Shaping a minibinder against a Planctomycetota response regulator

The surface we are covering is mostly helical, with some strand and loop alongside, and mixes aromatic and aliphatic side chains with charged ones. It belongs to a response regulator from a Planctomycetota bacterium, possibly just one domain of that protein.

Here is the target: MSDSSTQTRSFTILLVEDSPVQQALTRRALEDSSLDADLHVVEDGVSALQYLNREGEFADEGASPRPDIILLDLNMPRMDGHEFLDRLKSNEKLAQIPVTVLTTSTADSDVTASYARGANAFVTKPAEYDKFVDLLNALGQFWAHFVKTPPATSN

And here is our starting binder, 69 residues long: MSEEVLRRFTEEAREIVRRAKAAGGGKKERRRANAEVLELLKRYTRENPVDMPMANRLRNIIVQILFGQ

The predicted pose of the binder on its target:
């Protein structure tokens, strides 16, 4: 509580990404952003569900704080992101967590269209690093608006 | 926030992005569009209070408009 770098509250991100290179890129983009984010990384959909349900190694709430947003890589070798998204949507408590799906190409266009209707955002992973930093900043700015400006009473 | 107000917000946000793309669509135009959509959000939510489910819907709509395919 007494850390001088602490804001009102950190923006908690759950990144579901199996590529160590992409994980490192995301960490660097957050460091280059103006966003004070608490990044948690899981490598597949099974681990993501364990995190969200606070099971196994994620049982301690300090290790698995509820995310403000999930960044999901749609194409994972072990459990593809479609299976994870379906499981997430079937759980009323978890379905409200916003998901930004990061896609690598138009190769998933039919599948992406199938999931676009479920209150998720779909973004092609930017080839340009600074566009990825801009995305992270925007996610934080819109989140901060609702945290710092809670729902007002009428008048 | 009513569904009609949400639709109006969405149309205005899309117009902001459309104008940014018409102006060149580069880094500066994108960042200006992001800032304009944030100001639009602040105005709409001041006039039309939202609960957390609607706030999440708005966030997803905005991200899709600004950064979507």
């Amino acid at each position: 509580m007494s850390d001088s770098s602490t804001q009102t509250r950190s923006f908690t991100i759950l990144l579901v990404e199996d590529s160590p290179v992409q994980q490192a890129l995301t960490r660097r983009a957050l460091e280059d952003s103006s966003l004070d984010a608490d990044l948690h990384v899981v490598e597949d959909g099974v681990s993501a569900l364990q995190y969200l349900n606070r099971e196994g190694e994620f049982a301690d709430e300090g290790a698995s704080p509820r995310p403000d947003i999930i960044l999901l890589d749609l194409n994972m070798p072990r459990m593809d992101g479609h299976e994870f998204l379906d499981r997430l949507k079937s759980n009323e408590k978890l379905a409200q967590i916003p998901v930004t799906v990061l896609t690598t190409s138009t190769a998933d266009s039919d599948v992406t269209a199938s999931y676009a209707r479920g209150a998720n955002a779909f973004v092609t992973k930017p080839a340009e690093y600074d566009k990825f930093v801009d995305l992270l900043n925007a996610l934080g700015q819109f989140w901060a608006h609702f945290v710092k400006t809670p729902p007002a009473t009428s008048n | 926030m009513s569904e009609e107000v949400l639709r109006r917000f969405t149309e205005e946000a899309r117009e902001i992005v459309r104008r940014a793309k018409a102006a060149g669509g580069g880094k500066k135009e994108r960042r200006r569009a992001n800032a304009e959509v944030l100001e639009l959000l602040k105005r709409y939510t001041r006039e039309n209070p939202v609960d957390m489910p609607m706030a999440n819907r708005l966030r997803n709509i905005i991200v899709q408009i600004l950064f979507g395919q």

Every structure and outcome I describe is a computational prediction about the interface, and none is measured. Each round makes substitutions in the best binder so far, the template, and is judged against it.

Round 1. K42R is predicted to be neutral. In the binder's second helix, arginine rests against the target's His145 just as lysine did, so one long, positive side chain seems as good as the other. The starting design remains the template.

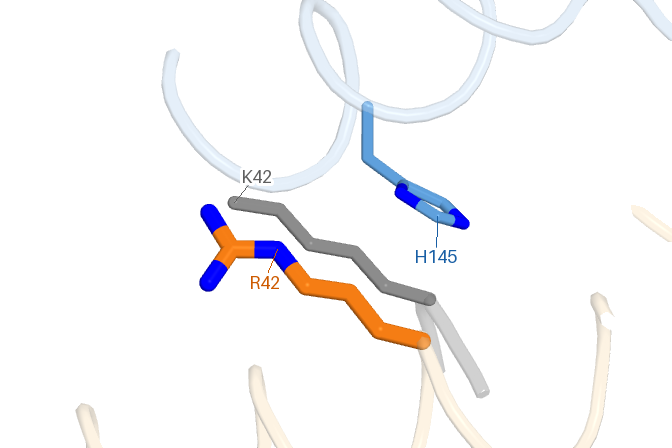
K42R beside the target's His145, with the old side chain gray, the new one orange and target residues blue. Each close-up shows one of several predicted models, with close polar atoms joined by dashes; a bond that most other predictions lack is treated as absent in the text.

Round 2. K27L + L58E underperforms badly in silico. In the template, Lys27 of the second helix forms a salt bridge with the target's Asp130, and Leu58 of the third lies against the target's Phe146. The variant cannot be placed reliably, so we have no new contacts to read. Putting a charge against an aromatic ring could be costly, but this pair cannot tell us which substitution is responsible.

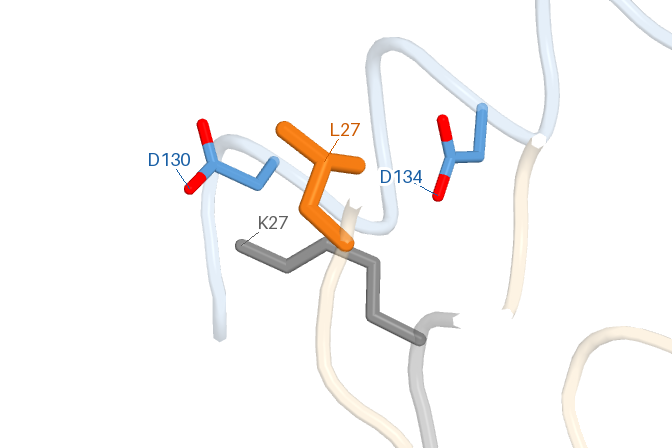
K27L with the target's Asp130 and Asp134.

Round 3. V37L + N60H is computed to be unfavorable. Leu37, in the second helix, keeps valine's contact with the target's Phe142. In the third, His60 still meets the target's Asn120, adds a hydrogen bond to its backbone and reaches Ala121. However, the binder's Arg31 loses its salt bridge to the target's Asp134, and binder Leu41 leaves target His145. Those losses may outweigh the local gains.

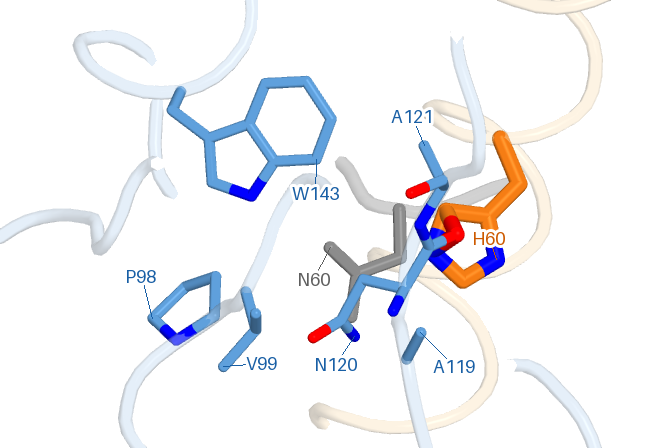
N60H near the target's Asn120 and Ala121.

Round 4. L38M + R59L outperforms the template in silico. Arg59, in the third helix, only grazes the target, whereas leucine settles among its Ala121, Leu139, Phe142 and Trp143. That hydrophobic patch plausibly prefers an uncharged partner. In the second helix, Met38 meets the target's Ala138 where leucine met Phe142. The whole binder also shifts: its Met52 reaches Trp143, its Asn56 hydrogen-bonds to Asn120, and its Gln64 gives up a hydrogen bond to the backbone of Phe122. The credit belongs to the pair, which we carry forward.

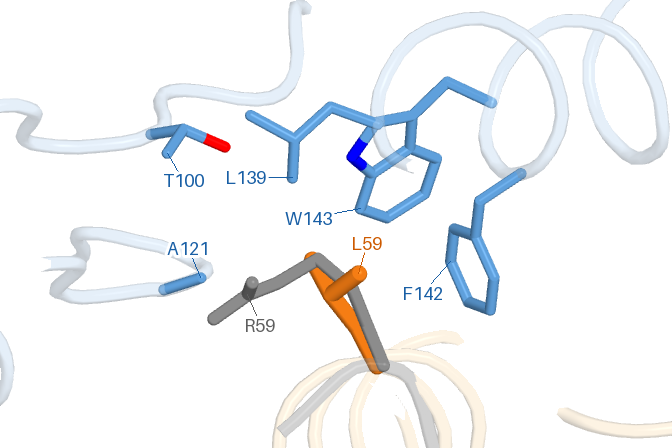
R59L among the target's Ala121, Leu139, Phe142 and Trp143, with the old binder laid onto the new pose.

Round 5. N60D + F67L is predicted to be tolerated, with no real gain. Asn60 in the template hydrogen-bonds to the target's Tyr115, while aspartate finds no lasting partner. Near the binder's C-terminus, Phe67 covers the target's Asp134, Leu135 and Ala138; leucine keeps Leu135 and touches Lys131. The binder's Val63 also reaches Leu135, perhaps compensating. We keep the template.

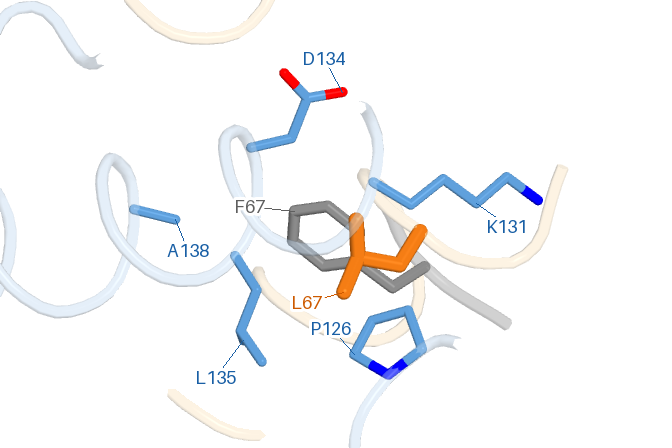
F67L near the target's Lys131, Asp134, Leu135 and Ala138.

Round 6. With K27E, we expect a weaker binder. The salt bridge to the target's Asp130 gives way to two negative charges close together, and their repulsion is the likely cost. Farther off, the binder's Thr45 loses touch with the target's Phe146.

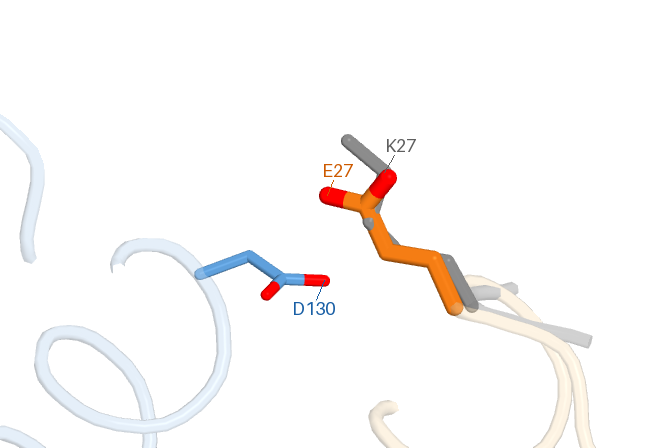
K27E next to the target's Asp130.

Round 7. L59P is predicted to be severely damaging. Of leucine's partners in the hydrophobic patch, proline retains only the target's Phe142, and the binder's Met52 comes away from Trp143. Proline is short and lacks the backbone amide hydrogen a helix needs, so it probably both underfills the patch and distorts the third helix.

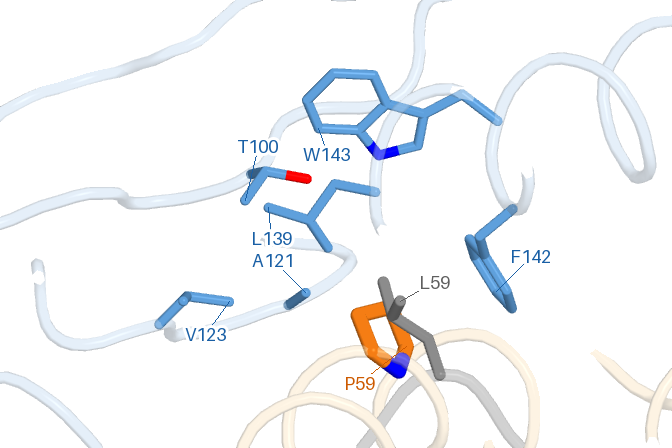
L59P facing the target's Ala121, Leu139, Phe142 and Trp143.

Round 8. L58D + L59W underperforms in silico. Tryptophan keeps all of Leu59's partners, adds the target's Ala138 and hydrogen-bonds to its Thr100. Next door, Asp58 takes leucine's place against the target's Phe142. Shielding a carboxylate from water may cost more than the new contacts return, or tryptophan may be too bulky; we cannot separate the two.

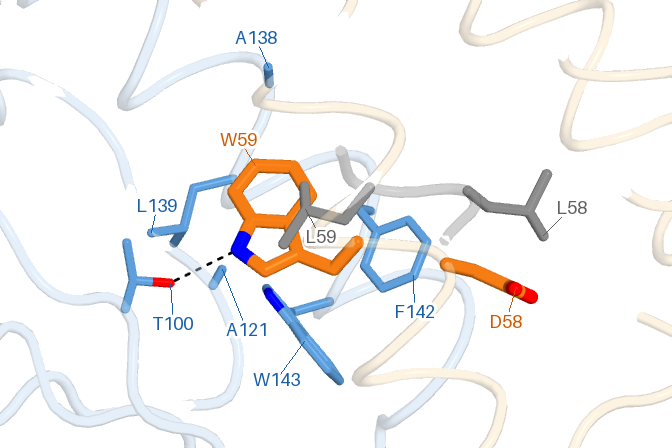
L58D + L59W with the target's Thr100, Ala138, Phe142 and Trp143.

Round 9. The computed effect of K42M + L59M is unfavorable. Met42 still touches the target's His145, though without lysine's charge. Met59 holds the target's Leu139, Phe142 and Trp143 but misses Ala121, and the binder's Met38 moves from Ala138 to Phe142. A flexible methionine may fit the patch less snugly, although the change at 42 could contribute too.

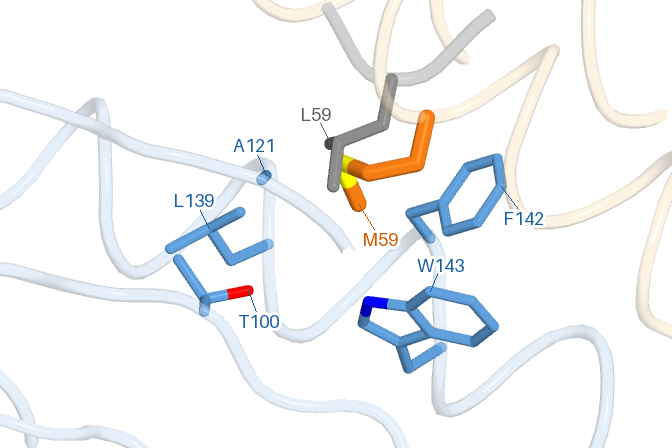
L59M among the target's Ala121, Leu139, Phe142 and Trp143.

Round 10. K27L, this time alone, is predicted to be advantageous. Leucine stays against the target's Asp130 and gives up the salt bridge, so the contacts do not really explain the gain. Perhaps an exposed ion pair is worth little here, and a helix-friendly leucine covers the spot without glutamate's repulsion. The result also points to L58E as the likely trouble in round 2, although the template differed then. We adopt this variant as the template.

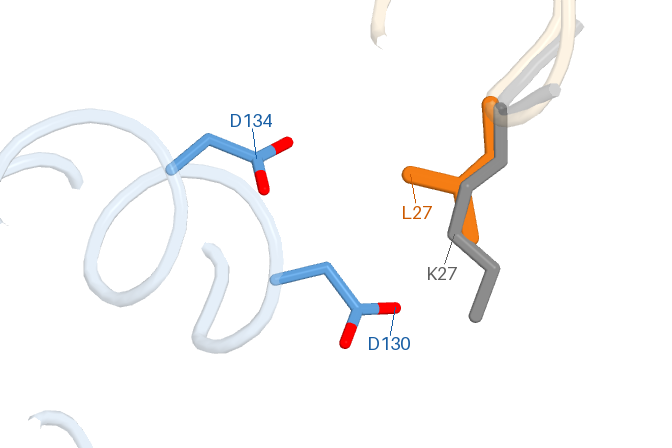
K27L beside the target's Asp130 and Asp134.

Round 11. N34M is expected to give a weaker binder. Asn34, in the second helix, only brushes the target's Asp134; methionine lies against it and extends to Ala138. The added contact does not account for the decline, though the long side chain may crowd this spot.

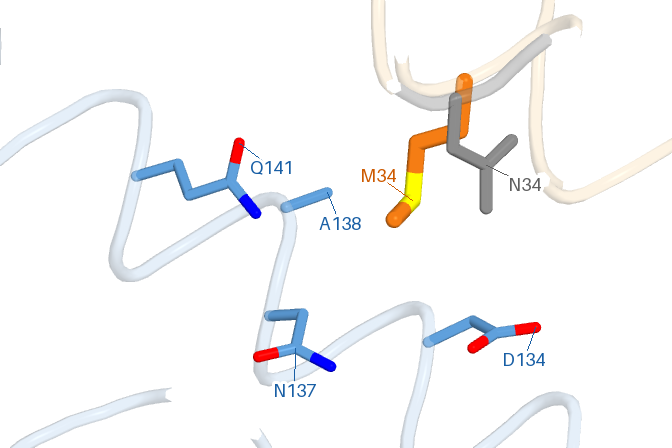
N34M near the target's Asp134 and Ala138.

Round 12. N34L performs about level with the template in silico. Leucine touches the target's Asp134 without extending to Ala138, and the binder's Arg30 gains a salt bridge to the target's Glu128. Neither hydrophobic replacement pays off at 34, so asparagine stays.

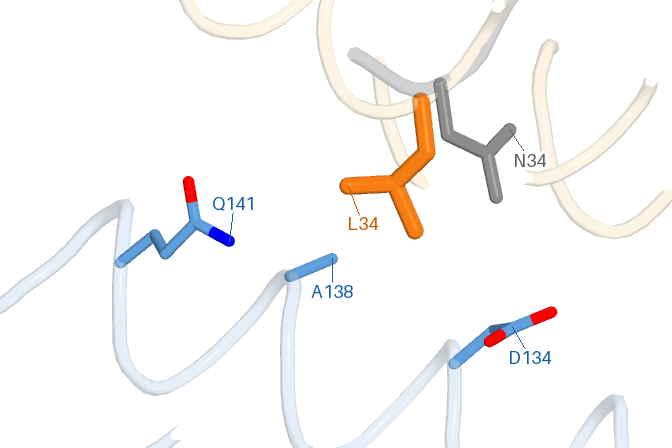
N34L near the target's Asp134 and Ala138.

Round 13. V50F + L59M is computed to be strongly unfavorable. In the binder's loop between the second and third helices, Phe50 meets the target's Phe146 as valine did, but the binder's Thr45 loses that same ring, possibly through crowding. Met59 trades the target's Ala121 for Leu139 while keeping Phe142 and Trp143. Both variants carrying Met59 fall short, yet neither tests it alone.

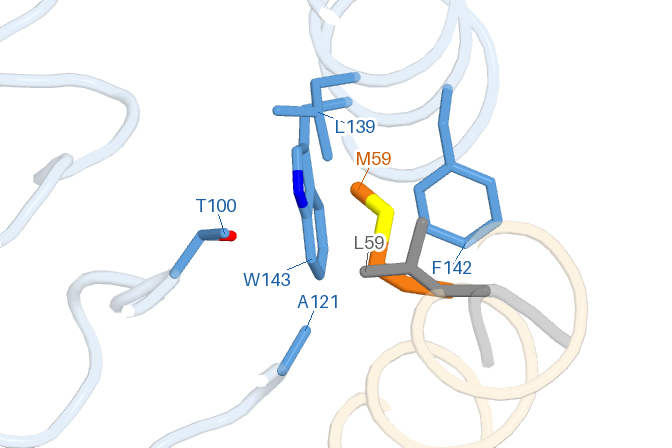
L59M facing the target's Ala121, Leu139, Phe142 and Trp143.

Round 14. The prediction for L59V is that it is damaging. Valine keeps the target's Phe142 and Trp143 but no longer reaches Ala121, and the binder's Asn60 loses its hydrogen bond to the backbone of the target's Asn120. Hydrophobicity alone seems insufficient: valine is shorter than leucine and less comfortable in a helix.

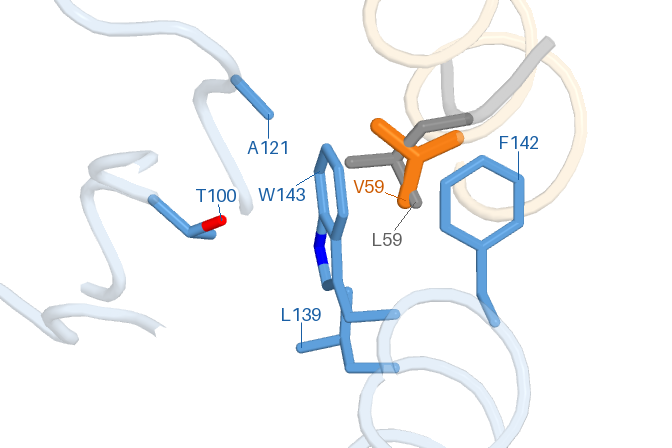
L59V among the target's Ala121, Phe142 and Trp143.

Round 15. K42R, now on the current template, makes no appreciable difference in silico. Arginine again takes over lysine's contact with the target's His145, and we keep lysine.

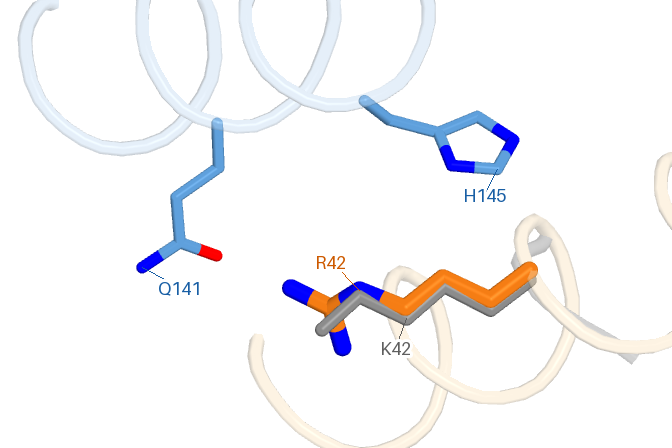
K42R with the target's Gln141 and His145.

Round 16. F67Q underperforms the template in silico. Phenylalanine lies across the target's Asp134, Leu135 and Ala138, while glutamine only skims Leu135 and nearby residues. The binder's Asn60 also loses its bond to the target's Asn120 backbone. Since leucine is tolerated at 67 in round 5, alongside N60D, the need is probably for hydrophobic bulk more than for a ring.

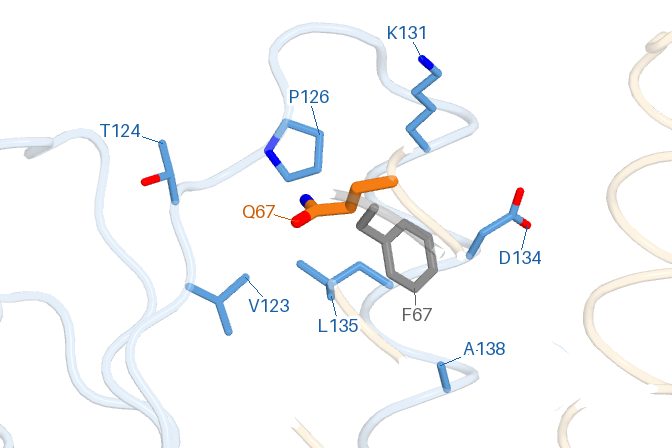
F67Q near the target's Asp134, Leu135 and Ala138.

Our best design is therefore the template from round 10, carrying K27L + L38M + R59L. It outperforms the start by a wide margin in silico, and its interface is predicted with confidence.

Here is its sequence: MSEEVLRRFTEEAREIVRRAKAAGGGLKERRRANAEVMELLKRYTRENPVDMPMANRLLNIIVQILFGQ

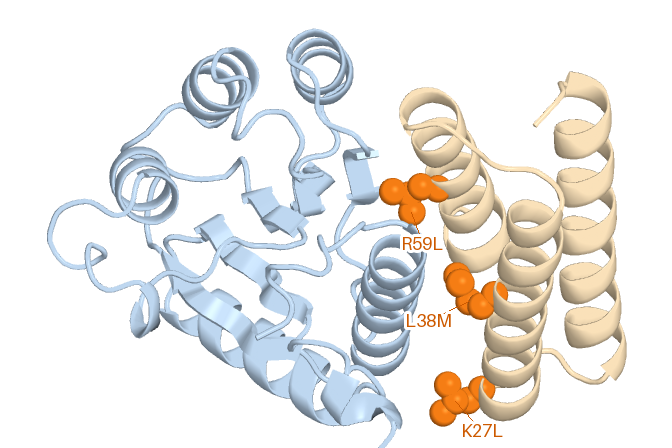
The final complex, with the target pale blue, the binder pale orange and side chains that differ from the start as orange spheres.

So what does this target want? The predictions favor hydrophobic cover for its Phe142, Trp143 and Phe146. Binder Leu41, Leu58 and Ile62 meet Phe142, Met52 and Ala55 meet Trp143, and Thr45 and Val50 meet Phe146. At binder position 59, leucine does best among the residues tried, spanning the target's Ala121, Phe142 and Trp143; it arrives together with Met38, which lies against Ala138 and Gln141. Position 67 appears to need a sizeable hydrophobic side chain over the target's Leu135.

Around that core, the model keeps polar links: binder Arg30 and Arg31 to the target's Asp134, Thr45 to His145, and Asn56 and Asn60 to Asn120. It favors leucine at binder position 27 and accepts lysine or arginine at 42. It argues against glutamate at 27, methionine at 34, proline or valine at 59 and glutamine at 67, and, less firmly because they come only in pairs, against acids at 58 and phenylalanine at 50. Above all, the predictions favor side chains that match the size and chemistry of their site over those that merely touch more of the target.